Biochemist: The target is a MmcQ/YjbR family DNA-binding protein from Rhodobacterales, with this sequence: MTETSDLPMTEDALCAFCDALPGATRSQPFGPGIEVWKIGGKIFALMAPGSGRISVKCADPEFAAMLIETGRAQKAPYLPRGGWISVGFGAQDTDEMAHRLRESHATVRASLPRRVREGLD

The starting minibinder is: MSEKLKKRQIRRLRRYFKRLAKGKVPFFDPRNANIILEIFKEHNIKISKETLKEIREYLEKASKENPDRDFSAPFKLLKELEEFSKQQ

In silico complex, binder last:
């Protein structure tokens, strides 16, 4: 039997994974058509339900640019700054998607002002 | 046939790979390394034997420092790239 880590995350599993990340809050600041996850007031993931895609931040903007340039990711909508990518979570296995989400969460958390990070502990 | 990369894109990939080989990529993970190696193979991007040796040394060090992570995929791909390099 193939391990579930070799299969893509479902949308529900992806939402549950994001919800469970330390300090994560979920809201719909752009209306009911877009789920947004934040840590310390900053976005670390954004998804339109039913789209099959989620936007996440890479720790290294050069890596993000390479993924986009080689067609492995797309430019993230609403988040035009470097380091953001849109990935199709149906094309990723669970472990790869978890990696992308953990990297984004950690990257955004590290960018928070010290006082904000300390308030999350 | 996949779309060919422009010279600028190839230079960026080589620069990123050298940074990876020197351990200067933040939030290192073998999945990121594997993706970059796959891109090099897919597009037949030439990598010098010196750079491949540096990457192998870095991956060996990273795997010893992270025994709970699976490095088998990037090592397998690196071996393929090393064999490809011998034909250059």
């Amino acid at each position: 039997m193939t391990e579930t880590s070799d299969l893509p995350m479902t949308e529900d599993a992806l939402c549950a994974f994001c919800d469970a990340l330390p300090g994560a809050t979920r809201s719909q600041p752009f209306g009911p058509g877009i789920e947004v996850w934040k840590i310390g007031g900053k976005i670390f993931a954004l998804m339109a339900p039913g789209s099959g895609r989620i936007s996440v931040k890479c720790a290294d903007p050069e890596f993000a640019a390479m993924l986009i340039e080689t067609g492995r990711a797309q430019k993230a909508p609403y988040l035009p700054r470097g380091g953001w990518i849109s990935v199709g979570f149906g094309a990723q296995d669970t472990d790869e998607m978890a990696h992308r989400l953990r990297e984004s969460h950690a990257t955004v958390r590290a960018s928070l002002p010290r006082r904000v990070r300390e308030g999350l502990d | 046939m996949s779309e060919k990369l422009k010279k600028r894109q190839i230079r960026r990939l080589r620069r990123y790979f050298k940074r990876l080989a020197k351990g200067k990529v933040p939030f290192f993970d073998p999945r990121n390394a594997n993706i970059i190696l796959e891109i090099f193979k897919e597009h037949n991007i030439k990598i010098s034997k010196e750079t491949l040796k540096e990457i192998r040394e870095y991956l060996e060090k990273a795997s010893k420092e992270n025994p709970d992570r699976d490095f088998s995929a990037p090592f397998k791909l690196l071996k393929e790239l090393e064999e490809f390099s011998k034909q250059q």

Structural biologist: All structures and effects on binding discussed here are computed, and none has been tested experimentally.

Biochemist: The first round is R31L, in the binder's second helix. What does it do?

Structural biologist: The arginine lies against target D95, E96 and H99, forming a salt bridge with E96. Replacing it is predicted to boost binding greatly, so R31L enters the running best. Leucine keeps only the H99 contact. A compact nonpolar group may suit that histidine ring better than a long charged one.

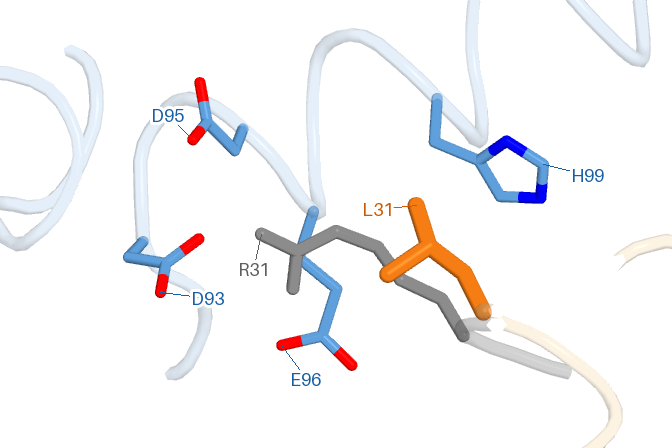
R31L is shown with the old side chain in gray, the new one in orange, and target D93, D95, E96 and H99 in blue. Only one of the repeated predictions is pictured each time, with dashes for its possible hydrogen bonds; the text follows the consensus of the predictions, so the two can differ.

Biochemist: With L31 in place, what about R19K in the first helix?

Structural biologist: Binder R19 makes a salt bridge with target D60. The modelled interface deteriorates sharply, and arginine stays. Lysine still pairs with D60, and binder N32 gains a contact with target H99, so the contacts don't explain the loss.

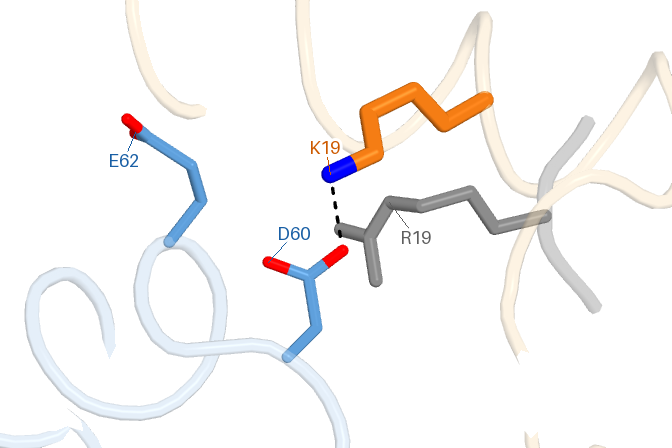
R19K is shown near target D60 and E62, with the old binder superimposed on the new pose.

Biochemist: How does I39N fare in the second helix?

Structural biologist: The isoleucine rests against target T70 and R72. The substitution is predicted to be neutral and isn't kept. Asparagine retains those neighbours and hydrogen bonds to them, while other binder residues gain contacts with target M66 and E69. The new bonds may only repay the cost of taking the amide out of water.

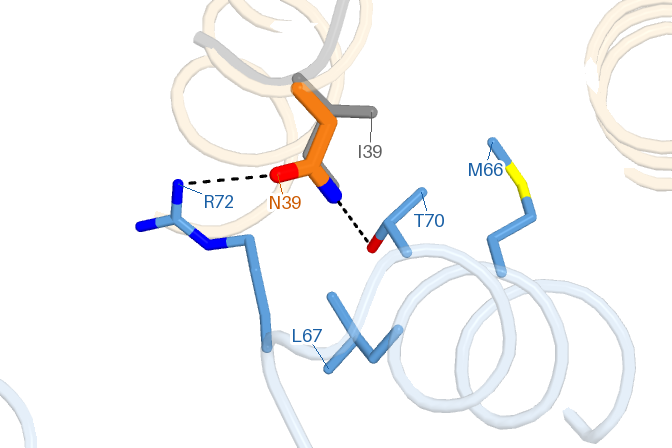
I39N is shown with target M66, L67, T70 and R72.

Biochemist: And R12Y, in the first helix?

Structural biologist: Binder R12 touches target E62, A65 and M66 and forms salt bridges with E62 and E69. Tyrosine is predicted to impair binding, so it is dropped. It contacts target E62, F63 and M66 and hydrogen bonds to D60, which probably doesn't make up for losing the charge pairing on this acidic stretch.

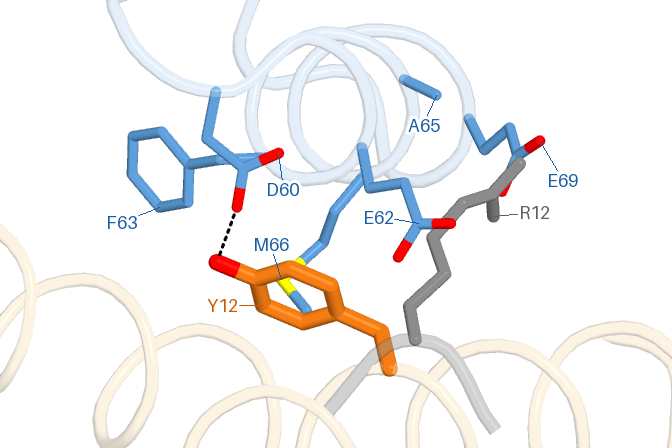
R12Y appears among target D60, E62, F63, A65, M66 and E69.

Biochemist: What happens with M1H, at the binder's N-terminus?

Structural biologist: The methionine leans on target T70. Histidine is computed to be highly unfavorable and is set aside. It finds no stable partner. Binder Q9 also loses its hydrogen bond to target E69, and binder R12 its contact with target M66, despite gains in the second helix. Methionine may help seat the first helix.

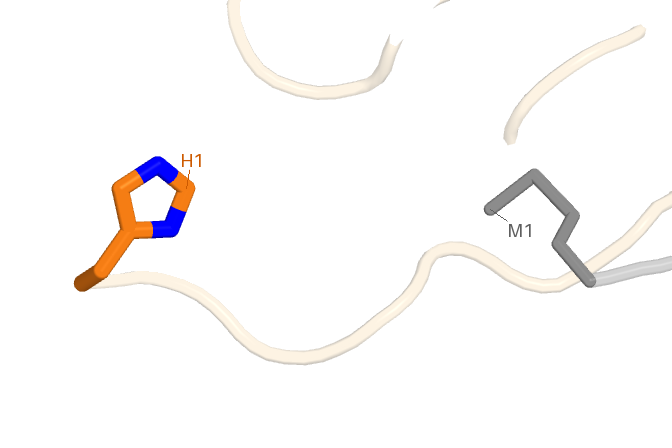
M1H is shown with the old binder superimposed on the new pose and no target residue near enough to draw.

Biochemist: What does N32E do in the second helix?

Structural biologist: Binder N32 sits against target F63 and hydrogen bonds to H99, R100 and E103. Glutamate is predicted to diminish binding greatly, so asparagine remains. The new side chain keeps the F63 and H99 interactions and forms a salt bridge with R100, but brings its negative charge close to E103. That repulsion may outweigh the bridge, and binder Q9's hydrogen bond to target E69 is lost too.

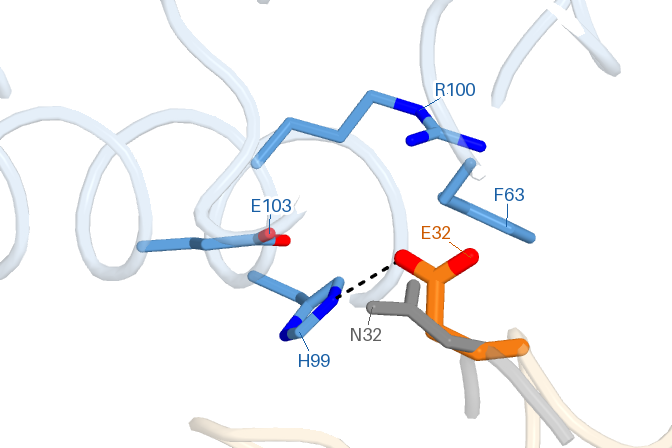
N32E is shown with target F63, H99, R100 and E103.

Biochemist: Further along that helix, how about E38S?

Structural biologist: In the running best, E38 forms a salt bridge with target R72. Serine is predicted to be strongly deleterious and isn't adopted. It hardly reaches R72, and binder Q9's hydrogen bond shifts to the backbone of target E69. Serine probably lacks the length and charge to hold the arginine.

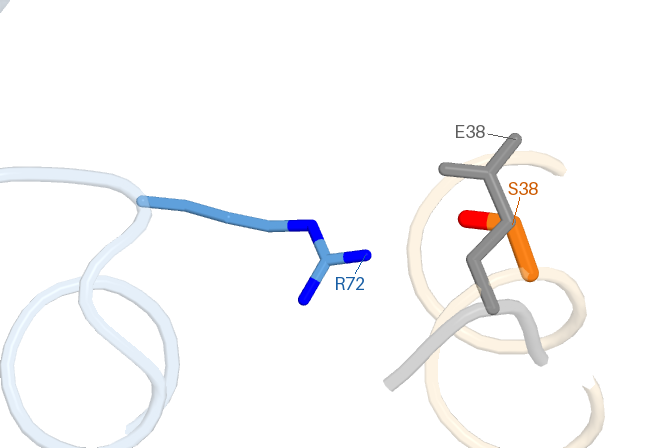
E38S appears beside target R72.

Biochemist: What comes of I35Q, on the same helix?

Structural biologist: The isoleucine contacts target F63. The modelled interface is about as good with glutamine, and the running best stands. Glutamine instead meets target L67 and hydrogen bonds to E96 and R100, apparently an even trade for the nonpolar contact with the ring.

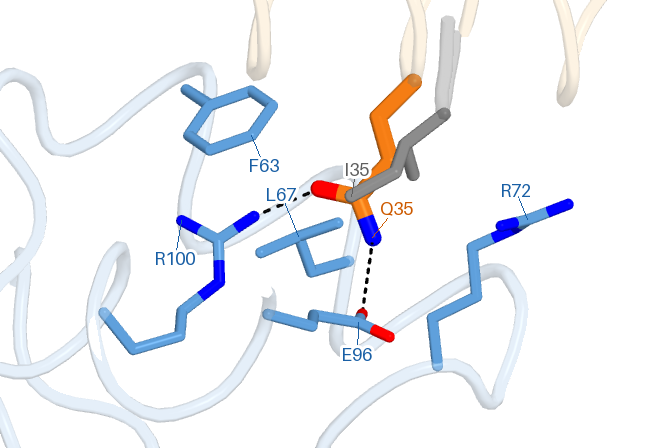
I35Q is shown among target F63, L67, R72, E96 and R100.

Biochemist: And D29G, in the loop between those helices?

Structural biologist: The aspartate touches and hydrogen bonds to target H99, but sits near the like charge of target E103. This round is predicted to be neutral, so D29 stays. Glycine only grazes H99, and binder N32 loses its bond to that histidine, while binder P26 and F27 gain contacts with target T107 and H99, respectively. Those gains and the relief of repulsion may offset the losses.

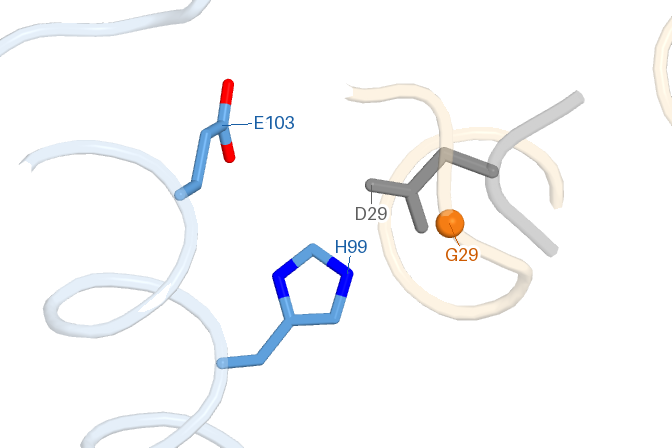
D29G is shown with target H99 and E103.

Biochemist: E42K reverses a charge on the second helix. What follows?

Structural biologist: Binder E42 has a salt bridge with target R72. Predicted binding is essentially unchanged, and the substitution isn't carried forward. Lysine makes no lasting target contact. This bridge seems dispensable, perhaps because binder E38 can pair with the same arginine.

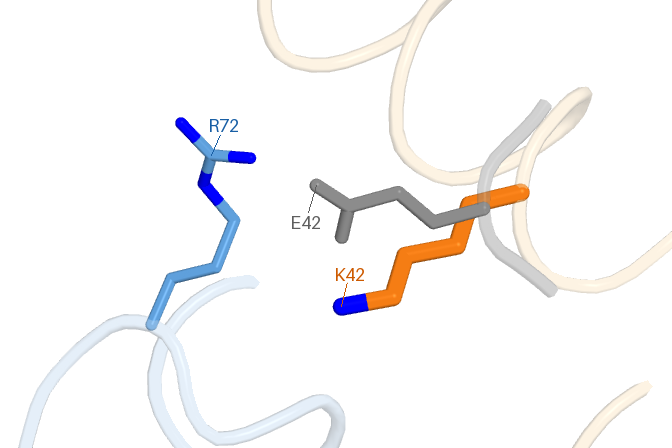
E42K appears with target R72.

Biochemist: Returning to binder position 39, what about I39F?

Structural biologist: The starting point is again isoleucine against target T70 and R72. The modelled interface deteriorates severely, so I39 is retained. Phenylalanine touches T70 but loses R72. Since asparagine is tolerated here, the difficulty is probably the ring's bulk or shape.

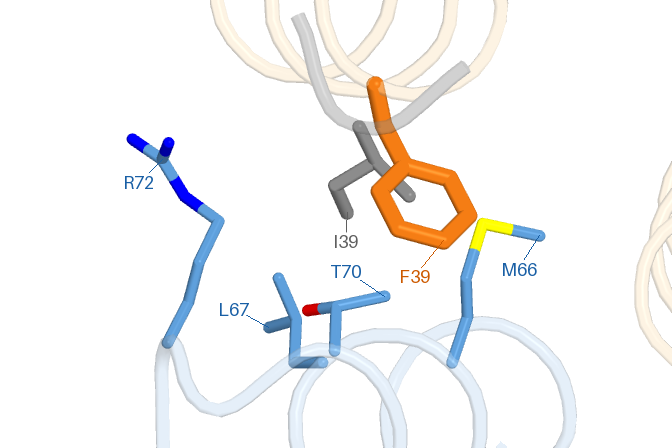
I39F is shown with target M66, L67, T70 and R72.

Biochemist: How does I36V turn out?

Structural biologist: Binder I36, in the second helix, lies against target F63. Valine is computed to be very unfavorable and is discarded. It still touches F63, but the first helix's contacts change: binder Y16 and R19 pick up target M66 and E62, respectively, and binder Q9 loses its hydrogen bond to target E69. The shorter side chain might alter how the helices settle, though the local contact offers no explanation.

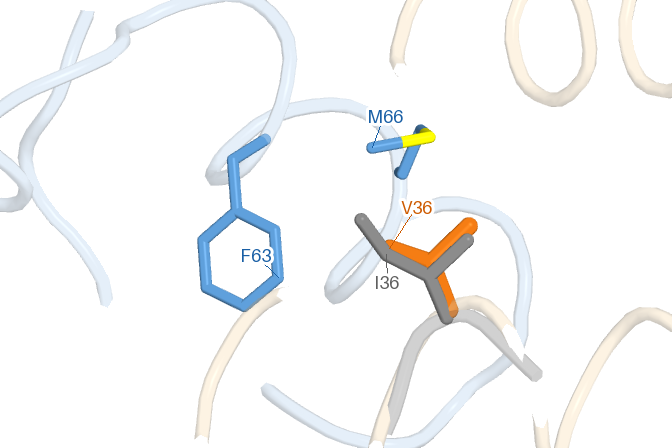
I36V appears near target F63 and M66.

Biochemist: What about R8K in the first helix?

Structural biologist: That arginine only brushes target E69. Lysine makes no appreciable difference to predicted binding, leaving the running best as it is. It does lie against E69 and form a salt bridge, but such a pair may add little if it is exposed to water.

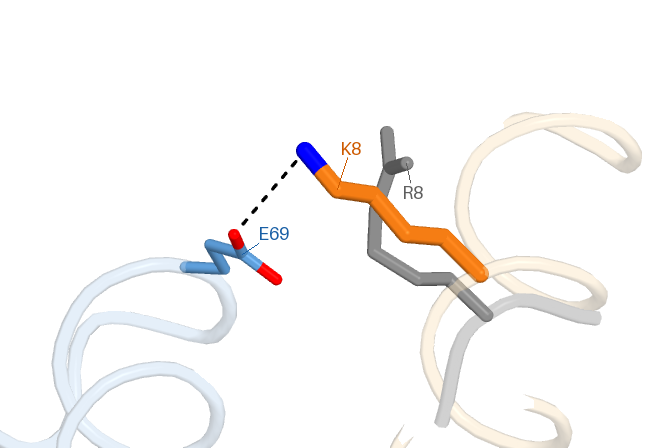
R8K is shown beside target E69.

Biochemist: And the same exchange a turn along, R12K?

Structural biologist: Here the arginine bridges target E62 and E69 while lying along A65 and M66. Lysine is predicted to impair binding severely and isn't kept. It holds no persistent contact with the target. Positive charge alone seems insufficient, and arginine's reach and broad guanidinium group probably matter.

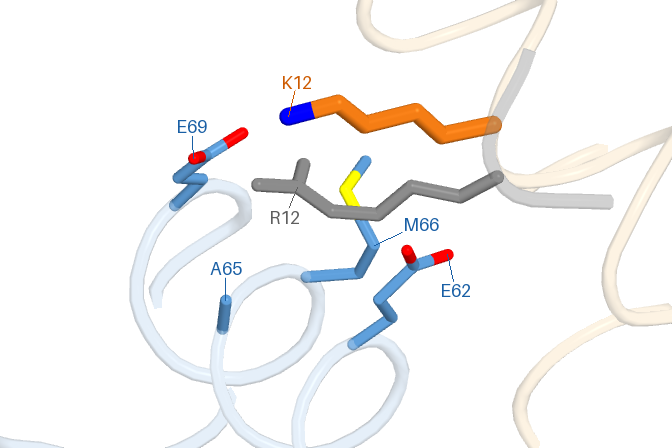
R12K is shown with target E62, A65, M66 and E69.

Biochemist: What does R12E give?

Structural biologist: It replaces that same arginine between target E62 and E69, and is predicted to be highly deleterious, so R12 remains. The binder can't be placed reliably, which leaves its new contacts unknown. Repulsion from the target's glutamates is a plausible cause.

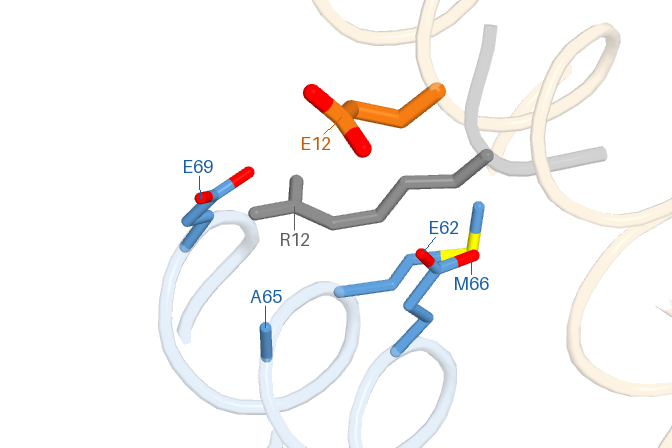
R12E is drawn with target E62, A65, M66 and E69.

Biochemist: Back in the second helix, how does N32F do?

Structural biologist: The asparagine has its hydrogen bonds to target H99, R100 and E103, alongside F63. With phenylalanine the modelled interface deteriorates greatly, and the running best is unchanged. Only the F63 contact survives, presumably because the ring can't replace the amide's hydrogen bonding.

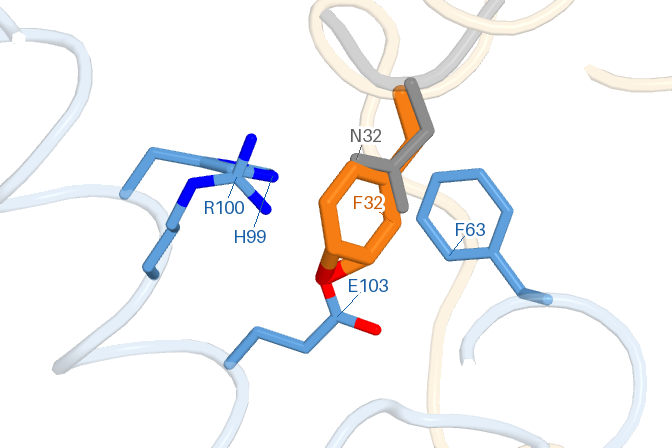
N32F appears among target F63, H99, R100 and E103.

Biochemist: And N32M?

Structural biologist: The same hydrogen bonds and contact with target F63 are at stake. Methionine is predicted to diminish binding, though less than glutamate or phenylalanine, and is also dropped. It makes just a glancing contact with target E103. Losing the polar network probably costs it, while its flexibility may soften the penalty.

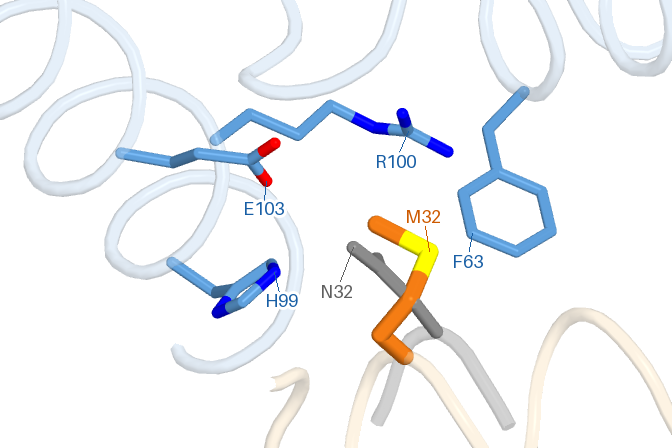
N32M is shown with target F63, H99, R100 and E103.

Biochemist: What happens with Y16F in the first helix?

Structural biologist: In the running best, the tyrosine only skims target D60. The modelled interface improves, and Y16F is carried forward. Phenylalanine settles against target D60 and F63. Binder P26 gains contacts with target T107 and A110, although binder N32 loses its hydrogen bond to target H99. Removing the hydroxyl may let the ring sit more snugly beside F63.

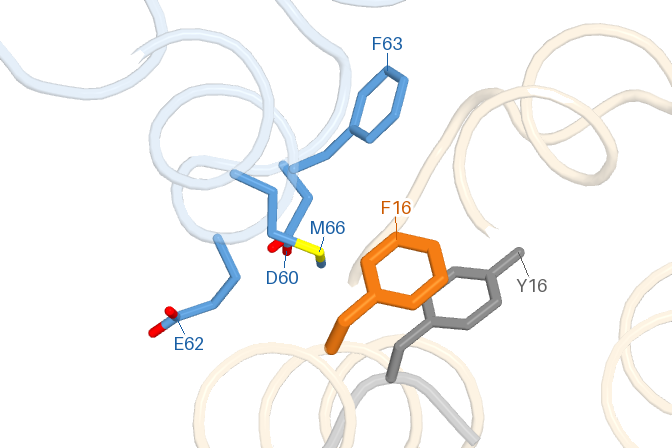
Y16F is shown with target D60, E62, F63 and M66.

Biochemist: Which design is best overall?

Structural biologist: Y16F+R31L, which is predicted to improve binding greatly over the starting design and has a confidently modelled interface. Its sequence is: MSEKLKKRQIRRLRRFFKRLAKGKVPFFDPLNANIILEIFKEHNIKISKETLKEIREYLEKASKENPDRDFSAPFKLLKELEEFSKQQ

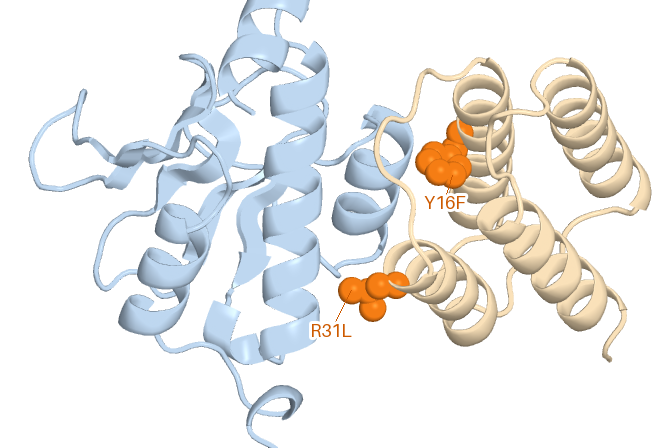
The whole final complex is shown with the target in pale blue, the binder in pale orange, and the Y16F+R31L side chains as orange spheres.

Biochemist: So what does this target want from a binder?

Structural biologist: The predictions favor a first helix that presents arginines to the target's acidic stretch, with binder R12 facing E62 and E69, and binder R19 facing D60. Lysine replaces neither. Around target F63, they favor nonpolar side chains, particularly binder F16 and I36. Binder position 32 does best with asparagine, whose small neutral amide can bond to both positive R100 and negative E103 on the target. Leucine is preferred to arginine at binder position 31, against target H99, and glutamate to serine at binder position 38, near target R72.

On the binder, the models argue against an acidic or large nonpolar residue at 32, tyrosine or glutamate at 12, valine at 36, a bulky ring at 39 and histidine at 1. They tolerate R8K, D29G, I35Q, I39N and E42K individually, without gain. An added hydrogen bond or salt bridge is therefore no guarantee of better predicted binding here, and both favored substitutions make a side chain at the interface less polar.